A site made largely of β-strands poses a double chemical problem. Its exposed backbone groups need hydrogen-bond partners, while its side chains mix nonpolar patches with carboxylates and amides that are costly to strip of water. Such a site, on a ribosomal subunit interface protein from Planctomycetota, was the target for a nanobody. Every structure here was modelled, and every effect on binding was judged by computation, without measurement.

Target sequence: MQIKISTRHGELAPEQRERLEEKAQKLTKFGRLMAIEIATLHEKGAWSVEFQVSAEHKNDFVATETGPTLEGATDQCLHKIESQLKRYKEKTQNHKGDVPQSGVPSRSAGLAPGEAE

Starting nanobody, the first reference: QVQLVESGGGLVQAGGSLRLSCAASGFTPSRYARGWYRQAPGKEREFVAAILWLLEGTYYADSVKGRFTISRDNAKNTVYLQMNSLKPEDTAVYYCAVLRFSGNVFRLEYLYWGQGTQVTVSS

Predicted structure:
């Protein structure tokens, strides 16, 4: 498994990069992962973090969060990814029944196209 | 008010190319993933392509891999779909969408949805 971290502006301190890798590595407890890709951006006083986690059978899971700290945005991404990986692991261990199908969107709850203000 | 406006559709011969555009207004769309979906008559709407915001990673339906390319211009709040080597099977209304990333890439939920642009590929 490979963990790749990239930044869009500047560079992470070595300690920040190491901490991010340690947190990402803990995702492996939820199943066999092929790759974890992470991008960070620090801009205008906010941190944005995006995770792309590749599991087996071409299942990719993503999360994107923005917040005032790198650690906070990272933790929010991890919680979302962990939740999805737990669901995926439970389904695959209980009789591979509900593998996500490709391609069909669903509407957001409570919004129709063009209704946002 | 959020608006997504697709353009660039039309009639083209098999083997030809088209470039679709999706301009967004009424919010700051550069911070969201964007995607393209299509619906042929009598069929369910299907995923075509998506592009992540920060990683800029791209995803394609198997039926279009190697022929279609998604890209974005954040300064113009616009997403493009370059469609090459078009086939009659690509005939559909193409919709762009702003996507909520919170799980599996192929089961993403959209936040906003355009009115669509017709693509017709003649044999």
């Amino acid at each position: 498994m490979q963990i790749k971290i990239s930044t869009r502006h500047g560079e992470l301190a070595p300690e920040q990069r190491e901490r991010l890798e340690e947190k990402a590595q803990k995702l492996t407890k939820f199943g066999r992962l092929m790759a974890i890709e992470i991008a960070t951006l620090h801009e205008k006083g906010a941190w944005s973090v995006e995770f792309q986690v590749s599991a087996e059978h071409k299942n990719d899971f993503v999360a994107t969060e923005t917040g005032p700290t790198l650690e906070g945005a990272t933790d929010q991404c991890l919680h979302k990814i962990e939740s999805q990986l737990k669901r995926y692991k439970e389904k695959t261990q209980n009789h591979k029944g509900d593998v996500p199908q490709s391609g069909v969107p669903s509407r957001s709850a409570g919004l129709a196209p063009g209704e946002a203000e | 008010q959020v608006q997504l406006v697709e353009s660039g559709g039309g009639l083209v011969q098999a083997g030809g190319s088209l470039r679709l555009s999706c301009a967004a207004s009424g919010f700051t769309p550069s911070r969201y993933a964007r995607g393209w979906y299509r619906q042929a008559p009598g069929k369910e709407r299907e995923f075509v392509a998506a592009i992540l915001w920060l990683l800029e990673g791209t995803y394609y339906a198997d039926s279009v891999k190697g022929r279609f390319t998604i890209s974005r211009d954040n300064a113009k709040n616009t997403v493009y779909l370059q469609m090459n080597s078009l086939k009659p099977e690509d005939t559909a209304v193409y919709y762009c969408a702003v996507l909520r990333f919170s799980g599996n890439v192929f089961r993403l939920e959209y936040l906003y949805w355009g009115q669509g642009t017709q693509v017709t590929v003649s044999s």

Both chains are numbered sequentially, without an antibody numbering scheme. Mutations always refer to the nanobody, and each mutant was made from, and compared with, the best design so far, called the reference.

Asn104Phe, in CDR3, sharply decreased predicted affinity. The asparagine had hydrogen-bonded to target Asn59 and rested against target Phe61. A phenyl ring is bulkier and cannot make that bond, but the mutant gave no reliable model in which to check either explanation.

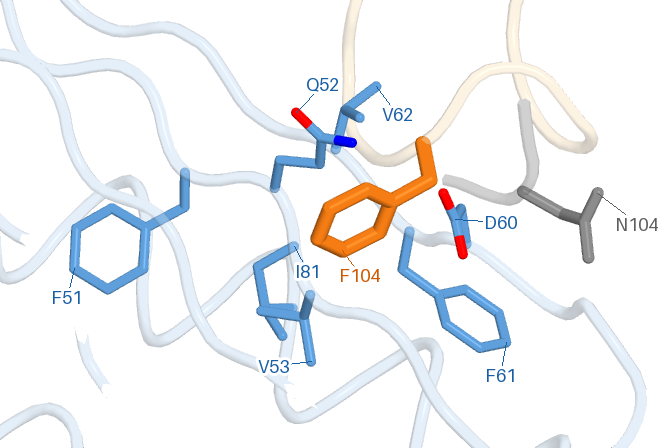
Asn104Phe overlaid on the reference pose near target Asp60, Phe61 and Val62, with the old side chain gray, the new one orange and target residues blue. These views use one predicted model apiece and draw its polar contacts as dashes; a bond that most other predictions lack is treated as absent in the text.

With Leu54Pro/Asn104Leu/Val105Thr, predicted affinity again fell steeply, and the complex could not be modelled with confidence. In CDR2, Leu54 had lain against target Ala39, Leu41 and Ser48 to Glu50, its backbone bonding to target Arg8 and Glu50. Proline lacks a backbone NH, making it a plausible culprit, although the other mutations altered side chains facing target Asn59 to Val62.

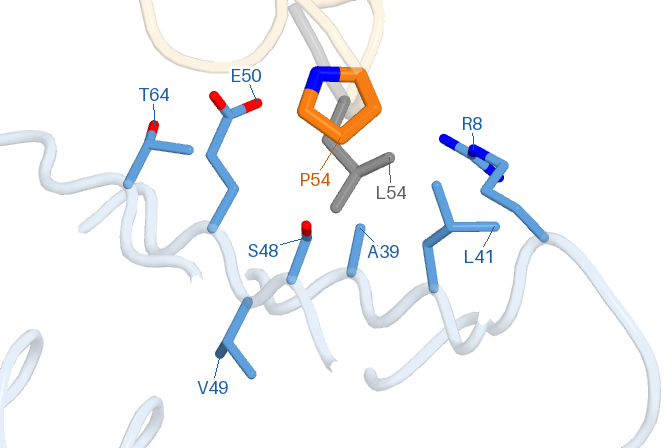
Leu54Pro overlaid on the reference pose near target Arg8, Leu41 and Glu50.

Leu55Ile/Phe101Tyr decreased predicted affinity. Ile55 kept most of the leucine's contacts but lost target Ile38. In CDR3, Tyr101 left target Val62 for Thr64 and a hydrogen bond to Glu50, and in the shifted pose nanobody Trp53 lost target Thr64. An added hydrogen bond thus did not guarantee a better interface.

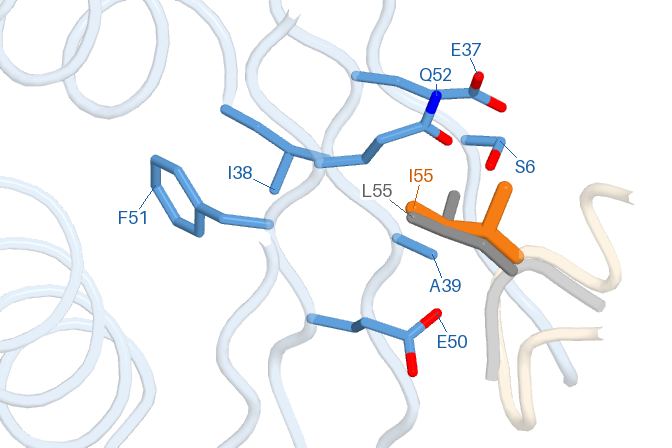
Leu55Ile beside target Glu37, Ala39, Glu50 and Gln52.

A large decrease in predicted affinity followed Leu55Ala/Ser102Arg/Gly103Ile/Phe106Leu, with no dependable pose. Ser102 and Phe106 had only grazed the target, but Leu55 had covered part of its sheet, and Gly103 had paired backbone to backbone with target Val62. Trimming the leucine or crowding the glycine's position could each have been responsible.

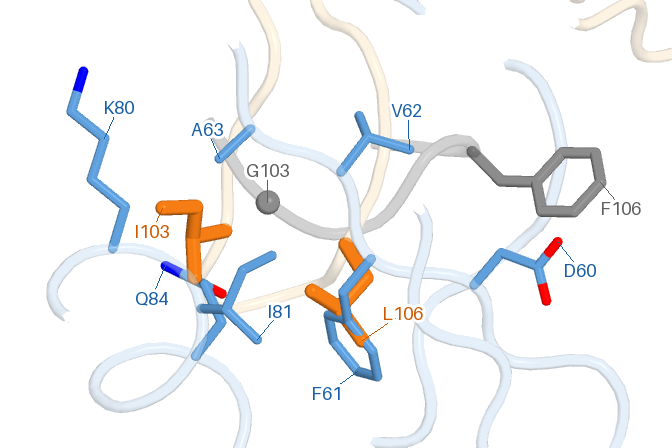
Gly103Ile and Phe106Leu overlaid on the reference pose near target Asp60, Val62 and Gln84.

Ser30Phe/Leu52Thr/Trp53Ala/Leu55Ile increased predicted affinity and became the reference. In CDR1, Phe30 reached target Leu41 and Ser48, where serine had made no lasting contact. Thr52 stayed against target Val62 and added a hydrogen bond to target Glu50, which the backbones of Ala53 and Ile55 also engaged. The pose shifted, and nanobody Asn104 exchanged target Asn59 for Gln84. Removing the bulky indole may have let CDR2 settle around the carboxylate, though no single mutation could be credited.

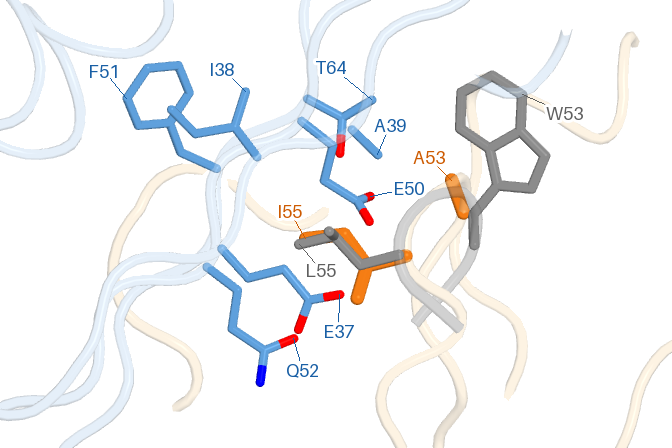
Leu55Ile and Trp53Ala near target Glu37, Glu50, Gln52 and Thr64.

Tyr110Phe, in CDR3, left predicted affinity essentially unchanged and was not kept. The tyrosine had touched target Ala109, whereas phenylalanine only brushed the target's C-terminal tail, and nanobody Phe106 picked up target Pro105. The hydroxyl appeared dispensable.

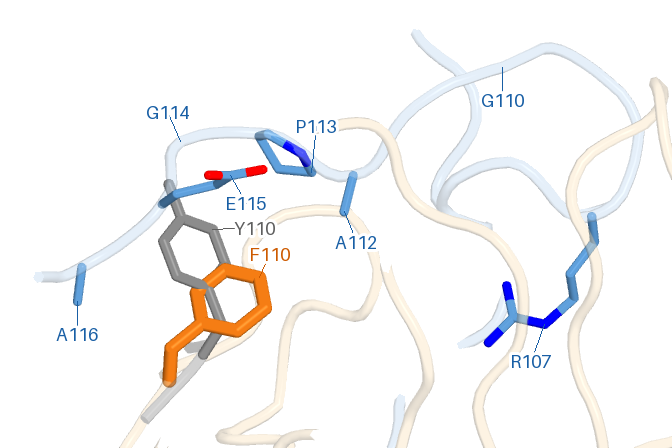
Tyr110Phe near target Ala112, Gly114 and Glu115.

Predicted affinity dropped sharply with Ala53Ser, which yielded no trustworthy complex. Alanine had bonded to target Glu50 through its backbone, as serine could in principle have done. Since tryptophan had been accommodated earlier, polarity seemed a likelier cause than size, but the contacts did not settle this.

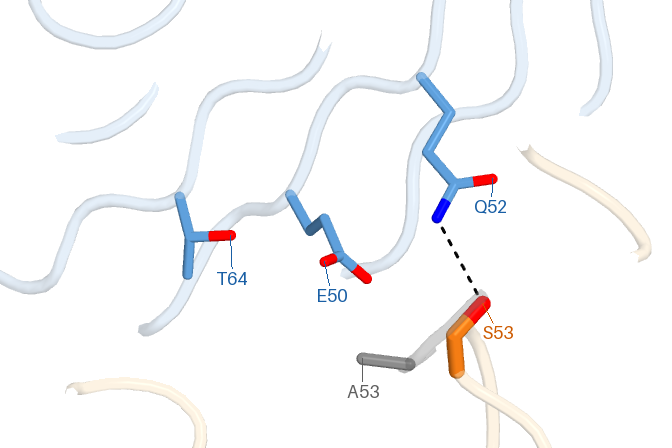
Ala53Ser near target Glu50, Gln52 and Thr64.

Arg31Ile/Phe101Tyr/Tyr110Pro raised predicted affinity and was carried forward. Ile31 settled against target Thr66, which arginine had scarcely touched, while Pro110 made little contact with the tail. Tyr101 retained target Val62 and hydrogen-bonded to target Glu50 and Thr64. As the pose shifted, nanobody Phe106 gained target Asp60 and Val62, although Gly103 lost its backbone bond. Phe101Tyr had now appeared in both a losing and a winning mutant, so its value could have depended on its neighbors.

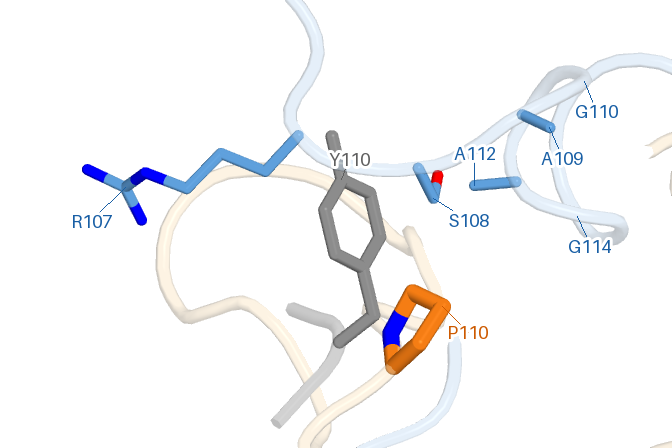
Tyr110Pro near target Arg107, Ser108 and Ala109.

The CDR3 pair Asn104Ser/Arg107His lowered predicted affinity. Serine, like asparagine, only skimmed the target helix around Gln84. His107 gained a hydrogen bond to target Ser106, but nanobody Tyr101 lost its bond to target Thr64. A bond to the probably flexible tail may have been poor compensation for one to the sheet.

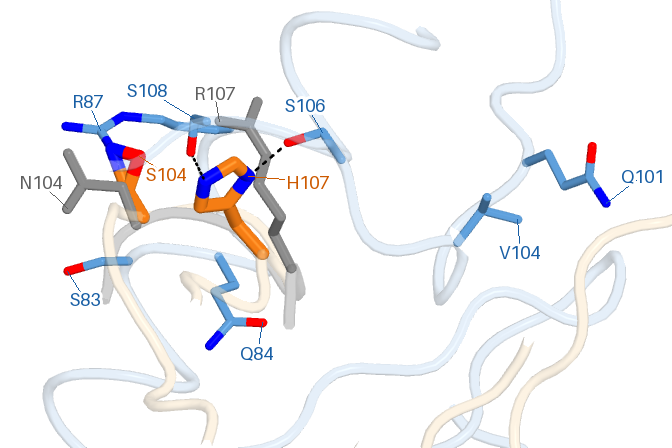
Arg107His and Asn104Ser near target Gln84, Arg87 and Ser106.

For Phe30Tyr/Leu54Arg, the decrease in predicted affinity was large, and no credible pose emerged. Both original side chains had leaned on target Leu41. Arginine would have brought a charge into this nonpolar contact, close to target Arg8, although the tyrosine hydroxyl could also have contributed.

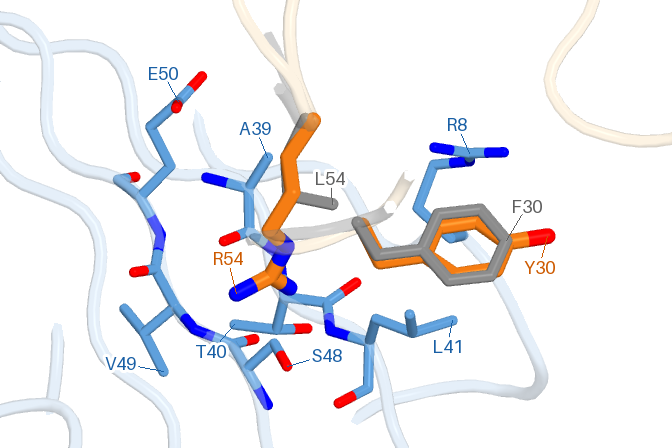
Leu54Arg and Phe30Tyr overlaid on the reference pose near target Arg8, Ala39 and Leu41.

Ala53Gly/Asn104Phe also greatly decreased predicted affinity, leaving the binding mode uncertain. Glycine may have loosened the backbone that bonded to target Glu50. Asn104 was by now barely in contact with the target, but phenylalanine there had already been damaging alone, so the glycine's effect remained unknown.

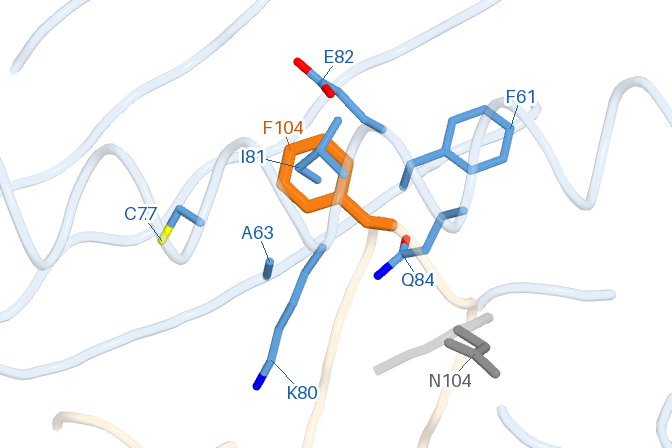
Asn104Phe overlaid on the reference pose near target Phe61, Lys80 and Gln84.

Ile55Val/Phe106His brought a decrease in predicted affinity. Val55 kept the backbone bond to target Glu50 and traded target Phe51 for Ile38 and Ala39. The more polar His106 left target Asp60 and Val62 for Phe61 and the tail, and nanobody Leu54 lost target Leu41. Poorer coverage of nonpolar side chains on the sheet was a possible cause.

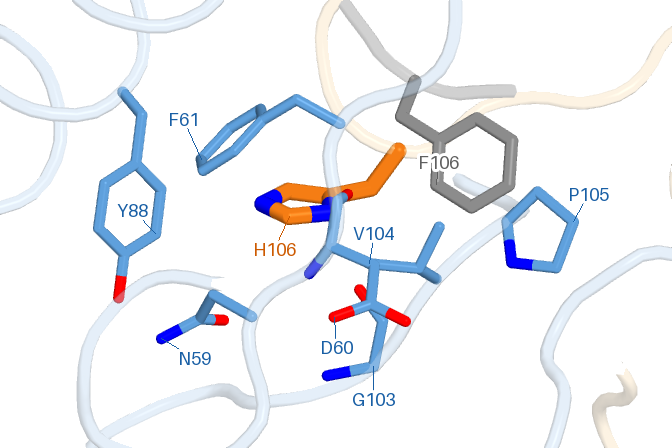
Phe106His near target Asp60, Phe61 and Val104.

Ala33Pro, in CDR1, caused a steep fall in predicted affinity and gave no convincing complex. Alanine had made no persistent target contact, so the interface offered no explanation. Proline may instead have distorted the nanobody's own backbone.

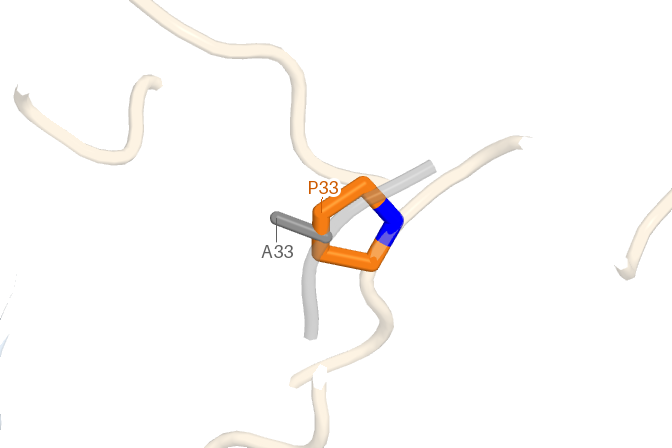
Ala33Pro, with no target residue close enough to be drawn.

Predicted affinity decreased with Arg107Tyr/Leu108Tyr/Pro110Ile. Neither the old nor the new side chains made substantial target contact. The pose moved, however, costing nanobody Tyr101 its hydrogen bonds to target Glu50 and Thr64, and nanobody Val105 its contact with target Arg87. These mutations probably acted through the shape of CDR3.

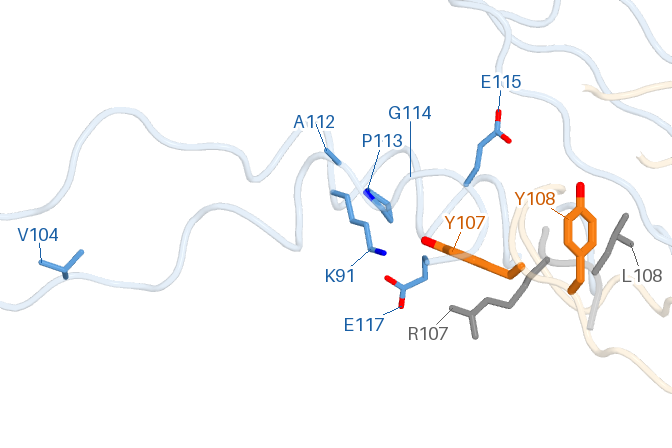
Arg107Tyr and Leu108Tyr near target Lys91, Ala112 and Glu115.

Val105Arg strongly decreased predicted affinity, and its pose could not be established. Valine had packed against target Arg87, so the mutation would have put a long cationic side chain beside another. Repulsion and crowding were both plausible.

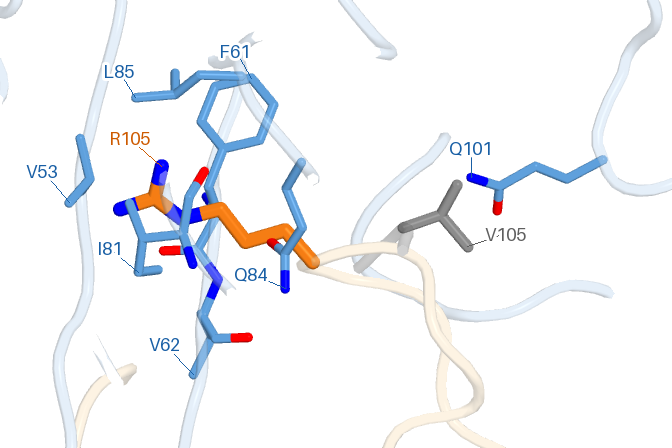
Val105Arg overlaid on the reference pose near target Phe61, Val62 and Gln84.

Leu108Pro increased predicted affinity and supplied the next reference. Leucine had just brushed target Ala112, and proline made no steady contact, suggesting an indirect effect, perhaps a stiffer CDR3. In the new pose, nanobody Thr52 regained target Val62, and Tyr101 paired backbone to backbone with target Thr64. The gain came despite lost hydrogen bonds from nanobody Tyr101 to target Glu50 and from Tyr59 to target Asp60, and despite nanobody Lys65 approaching target Lys58.

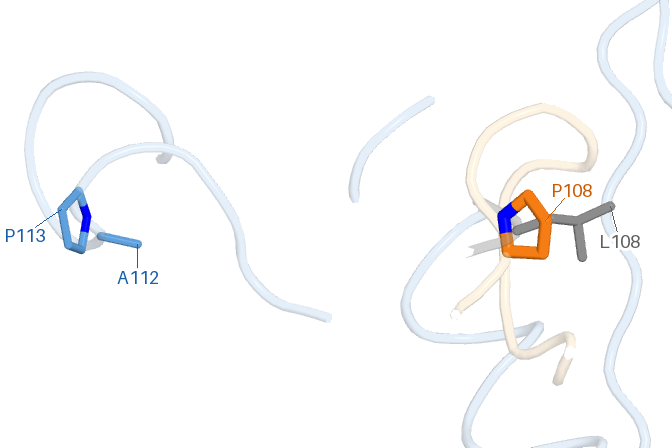
Leu108Pro near target Ala112 and Pro113.

Gly57Ser/Tyr59Phe, in CDR2, increased predicted affinity and was retained. Tyr59 had hydrogen-bonded to target Gln52, which Gly57 had hardly reached. Ser57 now supplied that bond, while Phe59 kept the ring against target Asp60 and Val62. The two lysines also moved apart. Dividing the polar and packing roles between two residues may have helped, but neither mutation was tested alone.

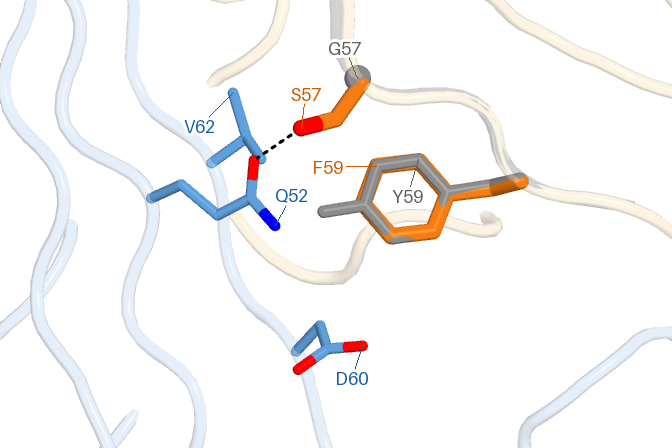
Tyr59Phe and Gly57Ser near target Gln52, Asp60 and Val62, with the old nanobody overlaid on the new pose.

This mutant was the best overall, with a confidently modelled interface and a predicted affinity far above that of the starting nanobody.

Final sequence: QVQLVESGGGLVQAGGSLRLSCAASGFTPFIYARGWYRQAPGKEREFVAAITALIESTFYADSVKGRFTISRDNAKNTVYLQMNSLKPEDTAVYYCAVLRYSGNVFRPEPLYWGQGTQVTVSS

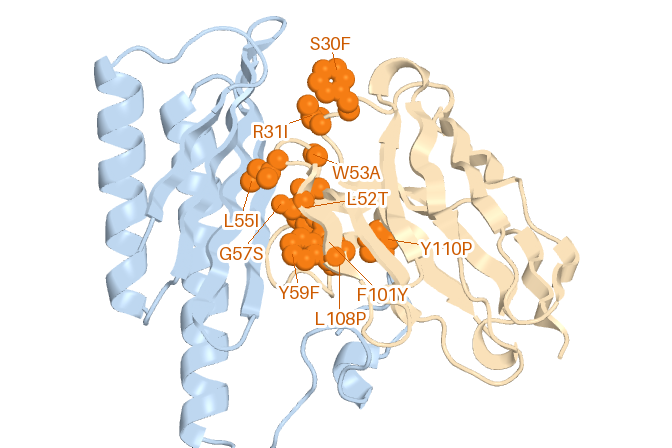
The final complex, with the target pale blue, the nanobody pale orange and side chains that differ from the start as orange spheres.

The predictions favor a binder that grips this target's sheet in two places. Around target Glu50, CDR2 supplied hydrogen bonds from the Thr52 position and the backbones of Ala53, Leu54 and Ile55. Nonpolar side chains suited the flanks: nanobody Phe30 and Leu54 over target Leu41, Ile55 beside target Glu37, and Phe59 on target Val62, with a small hydroxyl residue, Ser57, serving target Gln52. Along target Asp60 to Thr64, CDR3 paired backbone to backbone through Tyr101, Ser102, Gly103 and Val105. The favored loop had an aromatic residue at 101, compact side chains from 102 to 105 and a proline at 108.

The clearest things to avoid, each tested alone, were nanobody proline at 33, serine at 53, phenylalanine at 104 and arginine at 105. Replacing nanobody Leu54 or Gly103 was also disfavored, though only in combination with other mutations. New contacts with the target's tail brought no evident predicted benefit when they came at the expense of those on the sheet.